# Fitting a Helical Minibinder to a Bacterial PBP Domain

The target, a bacterial PBP domain-containing protein, poses a problem of mixed chemistry. One helix exposes both greasy and charged side chains, while nearby loops and a strand offer backbone groups for hydrogen bonding. A binder must cover the nonpolar surface without stranding the polar groups.

Target sequence: MPISKRKLPIRLTVILASMVFHWAGVNSAFADDEQEGLVAIVAHLATPVNDLSINQLRQIFLAEQQFWNDKSRITILIRAPTAFERTLVLNQIYRMSEQQFRQYWIGKLFRAEVSGGPKIVFSSEMALELITAIPGSITFMPVSAVNDSVKLVSIDGKLPGDPEYPL

Starting binder: PEIEEVKELLKELVEIDPDLKKAAENLMEWIEQYPDDEEMYPEAAETLKKIKRKLKKKEKEKQ

Co-folded model of the target and the binder:
């Protein structure tokens, strides 16, 4: 009776150990790639927020909420076309195509619901310069561009690289 | 041509309702940030035409 020769258990053990070793290496590589492509929400250091729900973030970016709790005006900076972080934010936060985005702001401005649309930035360096210069400002940028001069804002308690982070 | 059409439409809308003057100025300032967007001015013109038709219909109904 060859019960001690359970070749299937021996082969399963070798396969399992190989899969665990391979899985660990693959996960590390995938995590690095995801962080390089991730987009952070950042604000002026004095902005009275550290975390926003996804719905609050959307309301702010749509200018449906125009003031922080300290009554300072929210200034929205948005990256110009065709940066990947703009496309991601339009899709995940605004839930709009470029055409829908144009139509939204044209209508909102002409109905006088706002006095200006989102201000355009043409680079992460420009975004950093304006975020630090304008109290109450909020924007987005690649995680790789974030430094200590700006406040990182979490979304539903999550930061870039966390599971279920929407950007 | 499309920028001049937008400017003319805005002028007409402000003549119908002078309270729109600041909104028209704010709209022009914002859309001018997109000088290379071939769709911005045509889409603004189409939106403004729809608004003009609605305002003129309201004026006739009040008469």
């Amino acid at each position: 009776m060859p019960i001690s020769k359970r070749k299937l258990p021996i082969r399963l053990t070798v396969i399992l150990a190989s899969m665990v070793f391979h899985w660990a290496g693959v996960n590390s590589a995938f995590a690095d790639d995801e962080q390089e492509g991730l987009v952070a929400i950042v604000a002026h250091l004095a902005t009275p927020v550290n975390d926003l729900s996804i719905n609050q973030l959307r309301q702010i970016f749509l200018a449906e909420q125009q003031f922080w709790n300290d009554k300072s005006r929210i200034t929205i900076l948005i990256r110009a076309p065709t940066a990947f972080e703009r496309t991601l934010v339009l899709n995940q936060i605004y839930r709009m195509s470029e055409q829908q985005f144009r139509q939204y702001w044209i209508g909102k401005l002409f109905r006088a619901e706002v006095s200006g649309g989102p201000k355009i930035v043409f680079s992460s360096e420009m975004a950093l310069e304006l975020i630090t210069a304008i109290p109450g400002s909020i924007t987005f940028m690649p995680v790789s561009a974030v430094n200590d001069s700006v406040k990182l804002v979490s979304i539903d308690g999550k930061l870039p690289g966390d599971p279920e982070y929407p950007l | 041509p499309e920028i001049e059409e937008v400017k003319e439409l805005l002028k007409e809308l402000v003549e119908i309702d002078p309270d729109l003057k600041k909104a028209a100025e704010n709209l022009m300032e914002w859309i001018e940030q997109y000088p290379d967007d071939e769709e911005m001015y045509p889409e603004a013109a189409e939106t403004l035409k729809k608004i003009k038709r609605k305002l003129k219909k309201k004026e006739k109904e009040k008469q």

All structures and binding effects described here come from computation, and none from experiment. The binder ends at position 63, so higher residue numbers always belong to the target.

Initially, the binder's L10, L13, L20, A23, L48 and I51 surround the target's F110. Its second helix runs past L109 and S115 toward I120, and its third faces R102 and I106. Each candidate is made from, and compared with, the best design so far, called the reference.

## Y34F

The binder's loop residue Y34 rests against P81 and I120 and hydrogen-bonds to R86. Checked in silico, Y34F looks like a wash, and the reference stands. Phenylalanine keeps only the I120 contact, suggesting that the hydroxyl's bond to R86 contributes little overall.

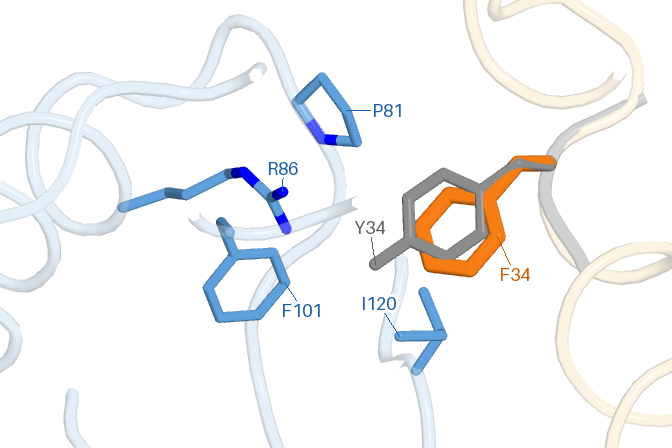
Y34F near P81, R86, F101 and I120, with the old side chain gray, the new one orange and target residues blue. Here and below, any dashes link polar atoms that lie close in one sampled model; some don't hold up in repeat predictions, and the text doesn't count them.

## N26T/I31V

In the second helix, N26 lies against S115 and hydrogen-bonds to its backbone, while I31 has no steady target contact. Per the model, binding after N26T/I31V moves downward, so neither is kept.

T26 merely grazes L109, S115 and G116, and V31 stays clear of the target, although L27 gains F110. The missing hydrogen bond is a plausible cause, but the smaller valine could also loosen the binder's own packing.

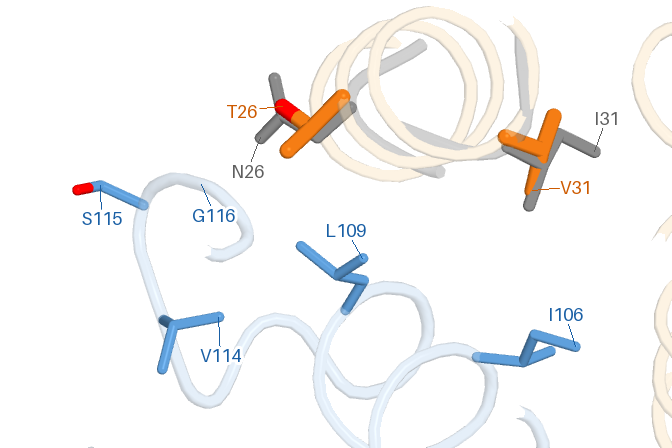
N26T/I31V beside the target's I106, L109, V114, S115 and G116.

## A23L/I51M

A23 and I51 meet F110 from the second and third helices. The A23L/I51M variant shows poorer predicted binding and is set aside. Both new residues still touch F110, and L23 also reaches A112. Extra bulk or methionine's flexibility may spoil the fit around the ring.

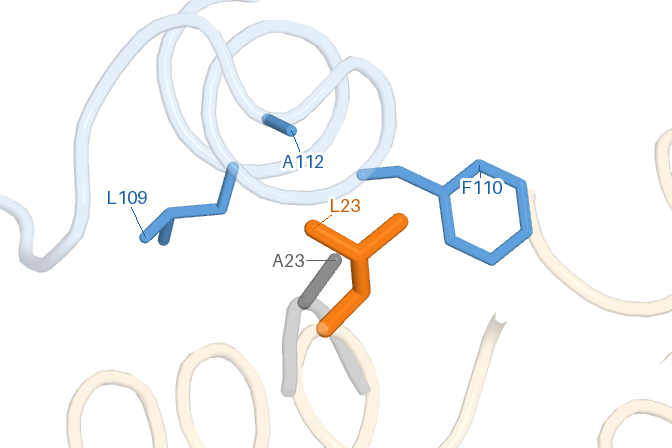
A23L with the target's L109, F110 and A112.

## N26Y

N26Y puts an aromatic ring in place of the amide that bonds to the S115 backbone. In silico this looks like a large downgrade, and N26 stays. No reliable binding arrangement emerges. Together with the threonine variant, this suggests that the target loop suits a compact amide with the right reach.

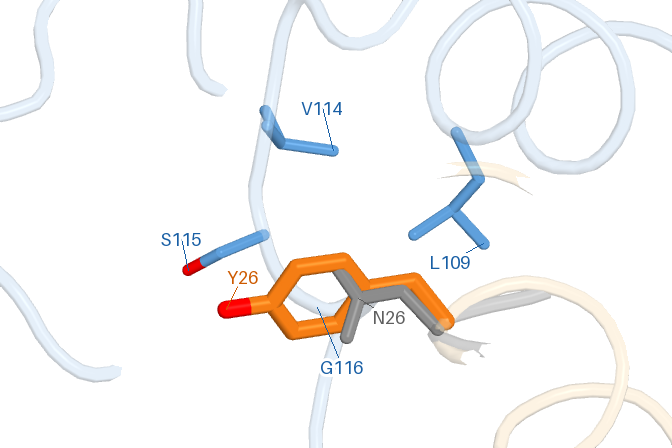
N26Y laid onto the earlier design's pose, near L109, V114, S115 and G116.

## Y34H/E43D

Y34 touches P81, R86 and I120, while E43 in the third helix forms a salt bridge with R102. Modelled binding after Y34H/E43D moves sharply upward, and this candidate becomes the reference.

H34 retains only I120. D43 keeps the salt bridge and now also packs against R102, and L27 picks up F110. The shorter acid may hold the arginine more snugly, but the gain cannot be assigned to either replacement alone.

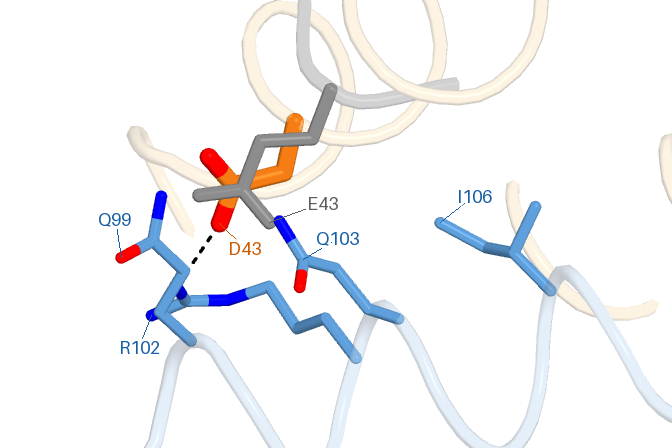
E43D among the target's Q99, R102, Q103 and I106.

## H34N

The loop's H34 leans on I120. The H34N variant shows better computed binding and takes over as the reference.

N34 touches F122 instead. In the third helix, D43 gains Q99 and E46 hydrogen-bonds to Q103, while E39 no longer packs on R102. Asparagine accommodates unusual backbone angles, so it may let the loop and adjoining helix settle more favorably.

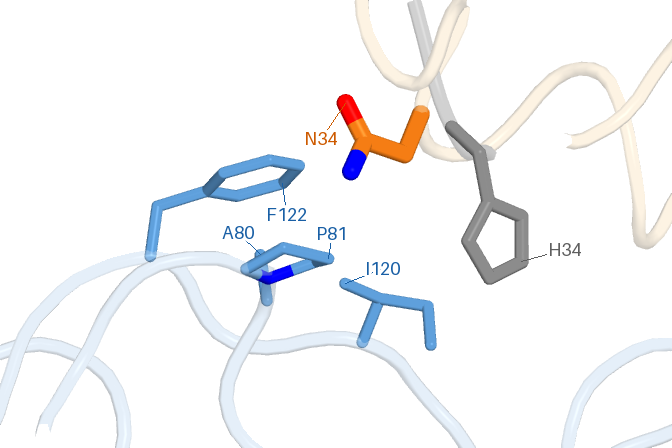
H34N near the target's A80, P81, I120 and F122.

## D37N/A44P

In the third helix, D37 pairs with the charge of R102 and A44 sits against I106. Checked in silico, D37N/A44P looks like a severe downgrade and is discarded.

The binder has no convincing placement on the target. Asparagine removes a charge, and proline within a helix removes a backbone hydrogen bond. Either could be responsible.

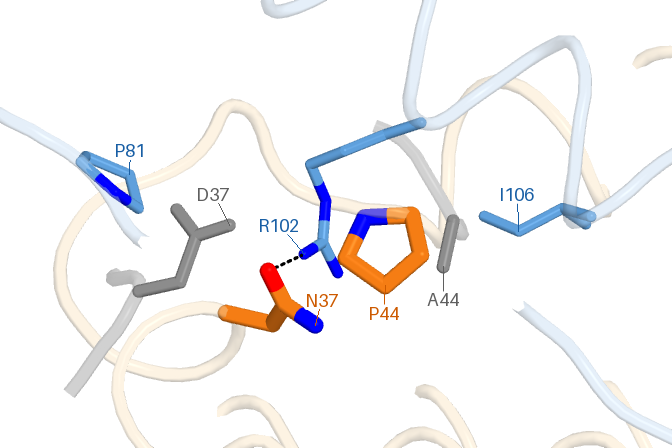
D37N/A44P with the target's P81, R102 and I106.

## M40Y/T47I

Along the same helix, M40 touches R102 and I106, while T47 touches I106 and hydrogen-bonds to Q103. Per the model, binding after M40Y/T47I moves upward, making this the new reference.

Y40 keeps methionine's partners, and I47 packs on Q103 and I106 without the hydrogen bond. The loop also shifts: P35 meets A80 and F122, N34 trades F122 for I120, and Q33 loses its packing and backbone bond at I120. A broad ring and a more hydrophobic branch may cover the target helix better, though their shares are unresolved.

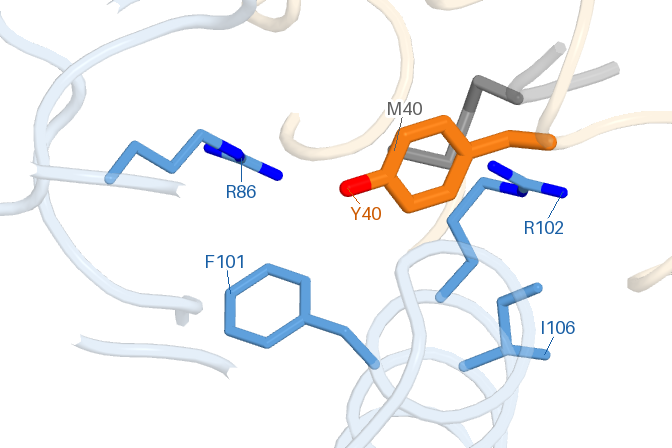
M40Y beside the target's R86, F101, R102 and I106.

## D36F/E39D

The loop's D36 touches P81 and lies near the like charge of E98. E39 packs on R102, with a backbone hydrogen bond between them. The D36F/E39D variant shows much poorer predicted binding and is dropped.

F36 only brushes F122, and D39 exchanges the backbone bond for a salt bridge with R102. Removing a repulsion and adding a charge pair evidently need not help, perhaps because the loop depends on aspartate for its shape.

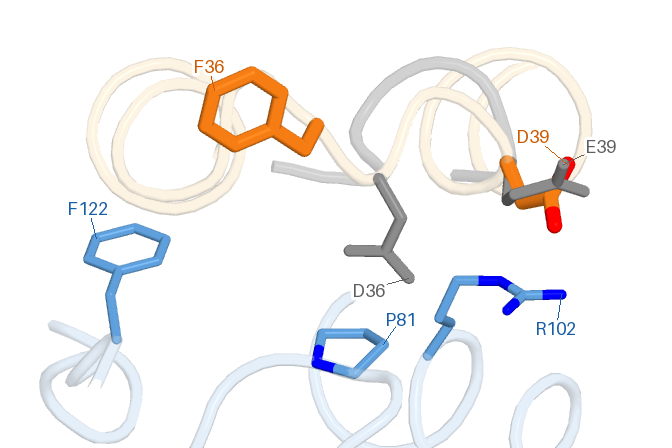
D36F/E39D near the target's P81, R102 and F122.

## D36F/Y40L

D36 sits by P81 and E98, and Y40 covers R102 and I106. In silico, D36F/Y40L looks like a major downgrade, leaving the reference unchanged.

F36 reaches F122 and L40 keeps tyrosine's partners, but P35 leaves A80, and the hydrogen bonds from E39 to R102 and from D43 to Q99 disappear. Either replacement might have shifted this end of the interface.

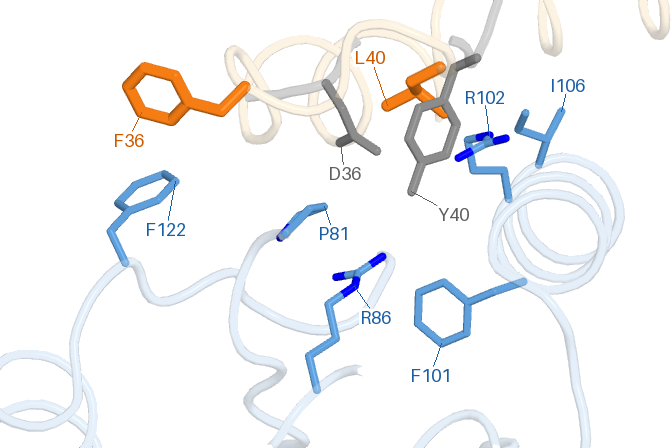
D36F/Y40L with the target's P81, R86, F101, R102, I106 and F122.

## A23P/E39D

A23 borders F110, and E39 contacts R102. Modelled binding after A23P/E39D moves neither up nor down, so the reference holds.

P23 still touches F110, and D39 preserves both the packing and the backbone bond at R102. Proline may be tolerated because it is compact and sits early in its helix. The result also points toward D36F as the liability in D36F/E39D.

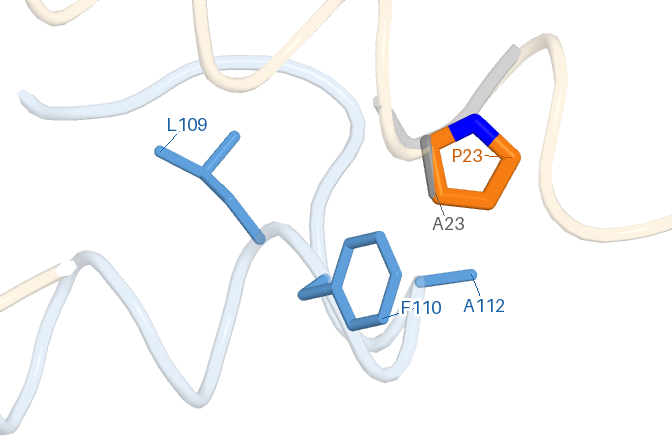
A23P beside the target's L109, F110 and A112.

## W30Y/D36F

W30, in the second helix, nestles against W105, L109, G117 and P118 and hydrogen-bonds to the P118 backbone. D36 adjoins P81 and E98. The W30Y/D36F variant shows far poorer computed binding and is not kept.

Y30 preserves the packing but loses the hydrogen bond, and F36 meets F122. D37 pairs with R102 while approaching the like-charged E98, and the P35 contact with A80 and E39's backbone bond are lost. Since D36F is already suspect, the cost of W30Y remains uncertain.

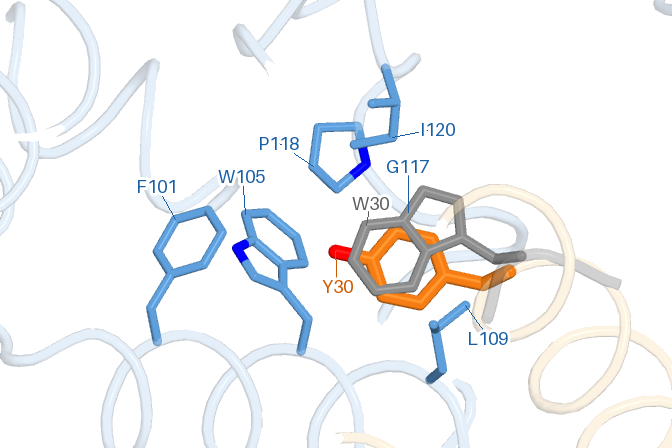
W30Y, with the old binder laid onto the new pose, near F101, W105, L109, G117, P118 and I120.

## Y40L

Here Y40, which lies over R102 and I106, is replaced on its own. Checked in silico, Y40L looks like a large downgrade, and tyrosine stays.

Leucine touches the same residues, yet P35 leaves A80, and D37 takes the place of D36 near P81 and E98 while pairing with R102. Tyrosine's flat ring probably covers the arginine and supports the neighboring loop in a way leucine cannot.

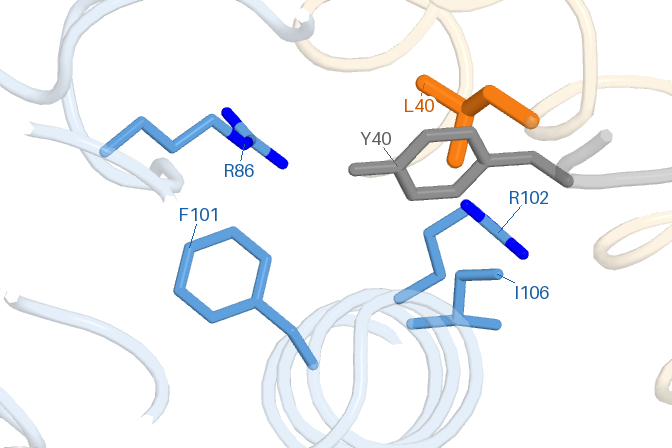
Y40L among the target's R86, F101, R102 and I106.

## W30F/Y40L

W30 packs between W105 and P118 and bonds to the latter's backbone, while Y40 meets R102 and I106. Per the model, binding after W30F/Y40L moves steeply downward, and the pair is rejected.

Both keep their packing partners, but F30 cannot donate the hydrogen bond. D43 gains packing on R102, while P35 leaves A80 and D36 leaves P81. Y40L alone could account for the decline, so this says little about W30F.

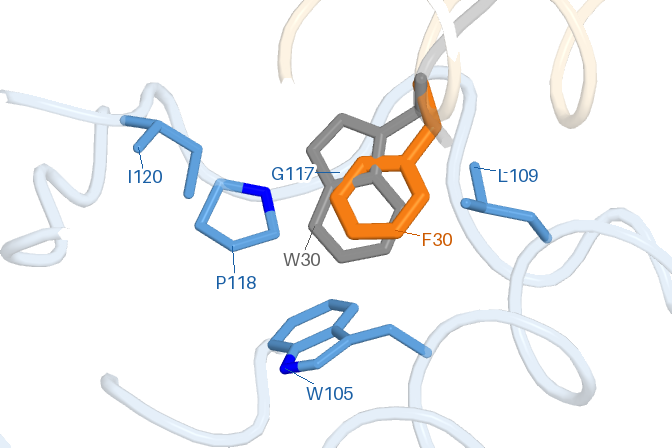
W30F with the target's W105, L109, G117, P118 and I120.

## P35F

The loop's P35 fits against A80 and F122. The P35F variant shows much poorer predicted binding, so proline remains.

F35 finds no lasting contact, D36 moves off P81, and E39 loses its backbone bond to R102. Proline likely supplies both a small nonpolar surface and the rigidity that positions its neighbors.

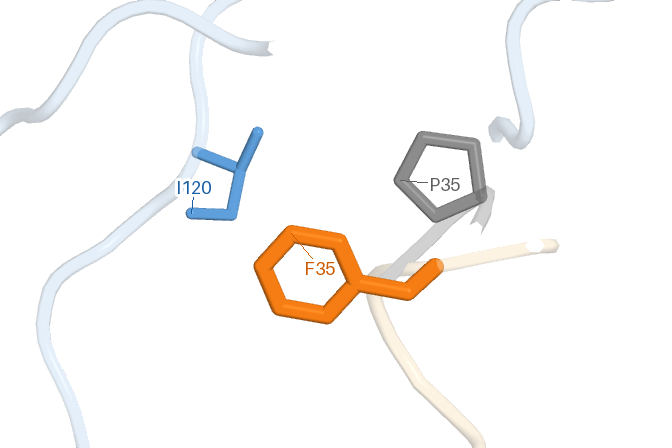
P35F near the target's I120, with the old binder laid onto the new pose.

## E39D/Y40L

E39 and Y40 both touch R102, and Y40 also reaches I106. In silico, E39D/Y40L looks like a steep downgrade and is not adopted.

Both retain their packing, but position 39 loses the backbone bond. P35 leaves A80 and F122, and D36 leaves P81. A salt bridge from D37 to R102 apparently fails to offset the missing tyrosine.

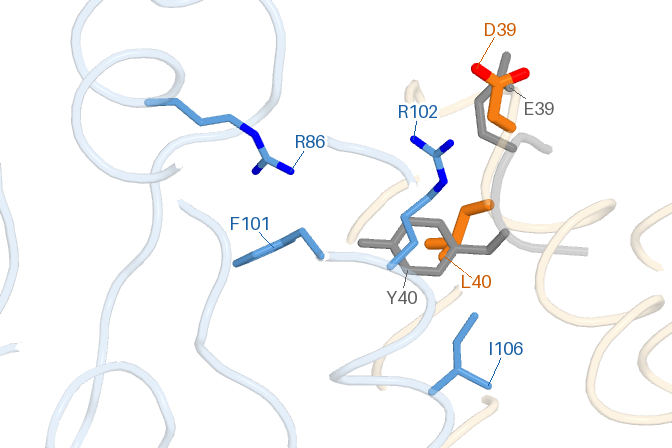
E39D/Y40L beside the target's R86, F101, R102 and I106.

## A23P/A24S

In the second helix, A23 packs on F110 and A24 just skims it. Modelled binding after A23P/A24S moves far downward, and both alanines stay.

The local contacts are unchanged and do not explain the loss, although the distant loop slips from A80 and P81. Because A23P was tolerated with E39D, suspicion falls on serine or on the pairing, which may weaken the helix.

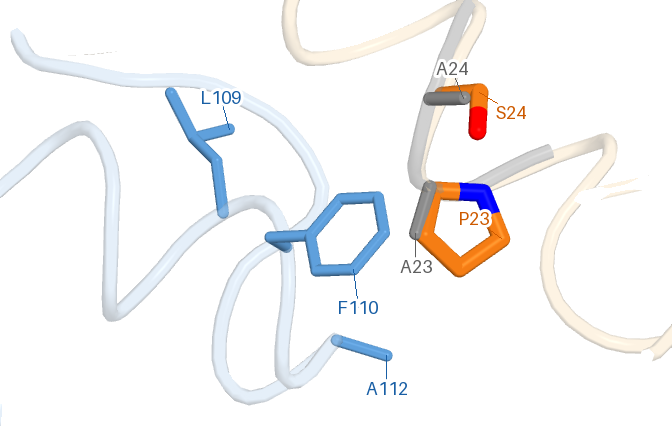
A23P/A24S near the target's L109, F110 and A112.

## L27K/A44V

L27, in the second helix, touches I106 and L109, and A44 meets I106 from the third. The L27K/A44V variant shows drastically poorer computed binding and is discarded.

No trustworthy complex is obtained. Lysine would bring a charge into a greasy patch, and valine could crowd a space sized for alanine, but the effects cannot be separated.

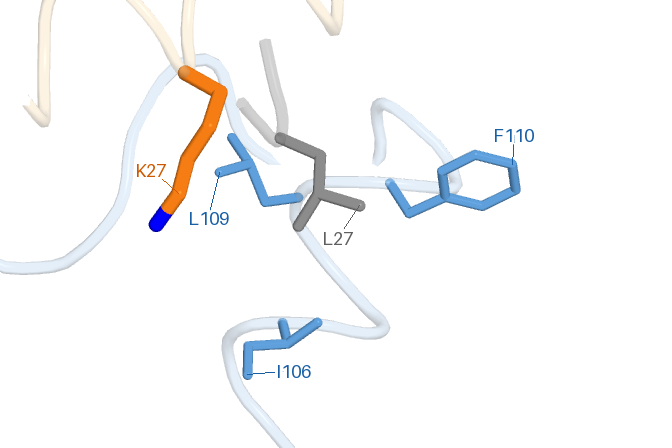
L27K with the target's I106, L109 and F110.

## E46A

E46, in the third helix, has only a glancing contact with Q103. Checked in silico, E46A looks like a wash, and the reference is retained. Alanine makes no steady target contact, so this position appears peripheral.

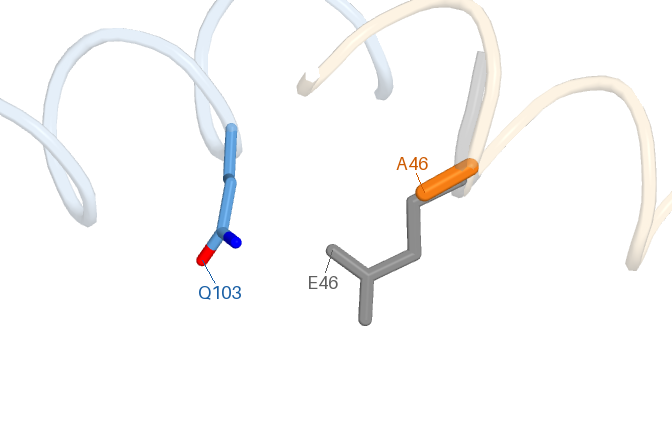
E46A beside the target's Q103.

## What this target wants

The best design carries Y34N/M40Y/E43D/T47I. It has a confidently modelled interface and is predicted to bind far better than the starting design.

Final binder: PEIEEVKELLKELVEIDPDLKKAAENLMEWIEQNPDDEEYYPDAAEILKKIKRKLKKKEKEKQ

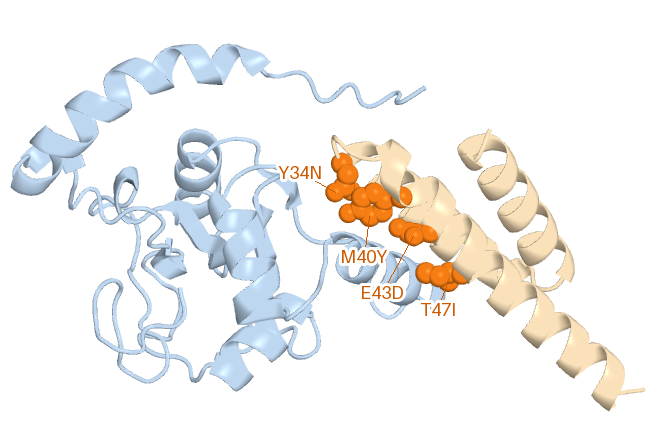
The whole final complex, with the target pale blue, the binder pale orange and side chains that differ from the start as orange spheres.

The predictions favor a close nonpolar fit around the target's F110, supplied by the binder's L10, L13, L20, A23, L48 and I51, with L27, a small A44 and I47 covering I106. Toward the target's loop, they favor the amide of N26 at the S115 backbone. W30 both packs and donates a hydrogen bond at P118, though it was never replaced alone.

Around the target's R102, the favored arrangement combines an aromatic Y40 with a short acid at 43, while aspartate appears acceptable for glutamate at 39. The adjoining binder loop does best with N34, P35 and D36, even with the target's E98 nearby. Position 46 needs no acid.

The clearest replacements to avoid are N26Y, P35F and Y40L. Evidence from paired replacements also counsels against phenylalanine at 36, lysine at 27, proline or valine at 44, serine at 24 beside a proline, and added bulk around F110.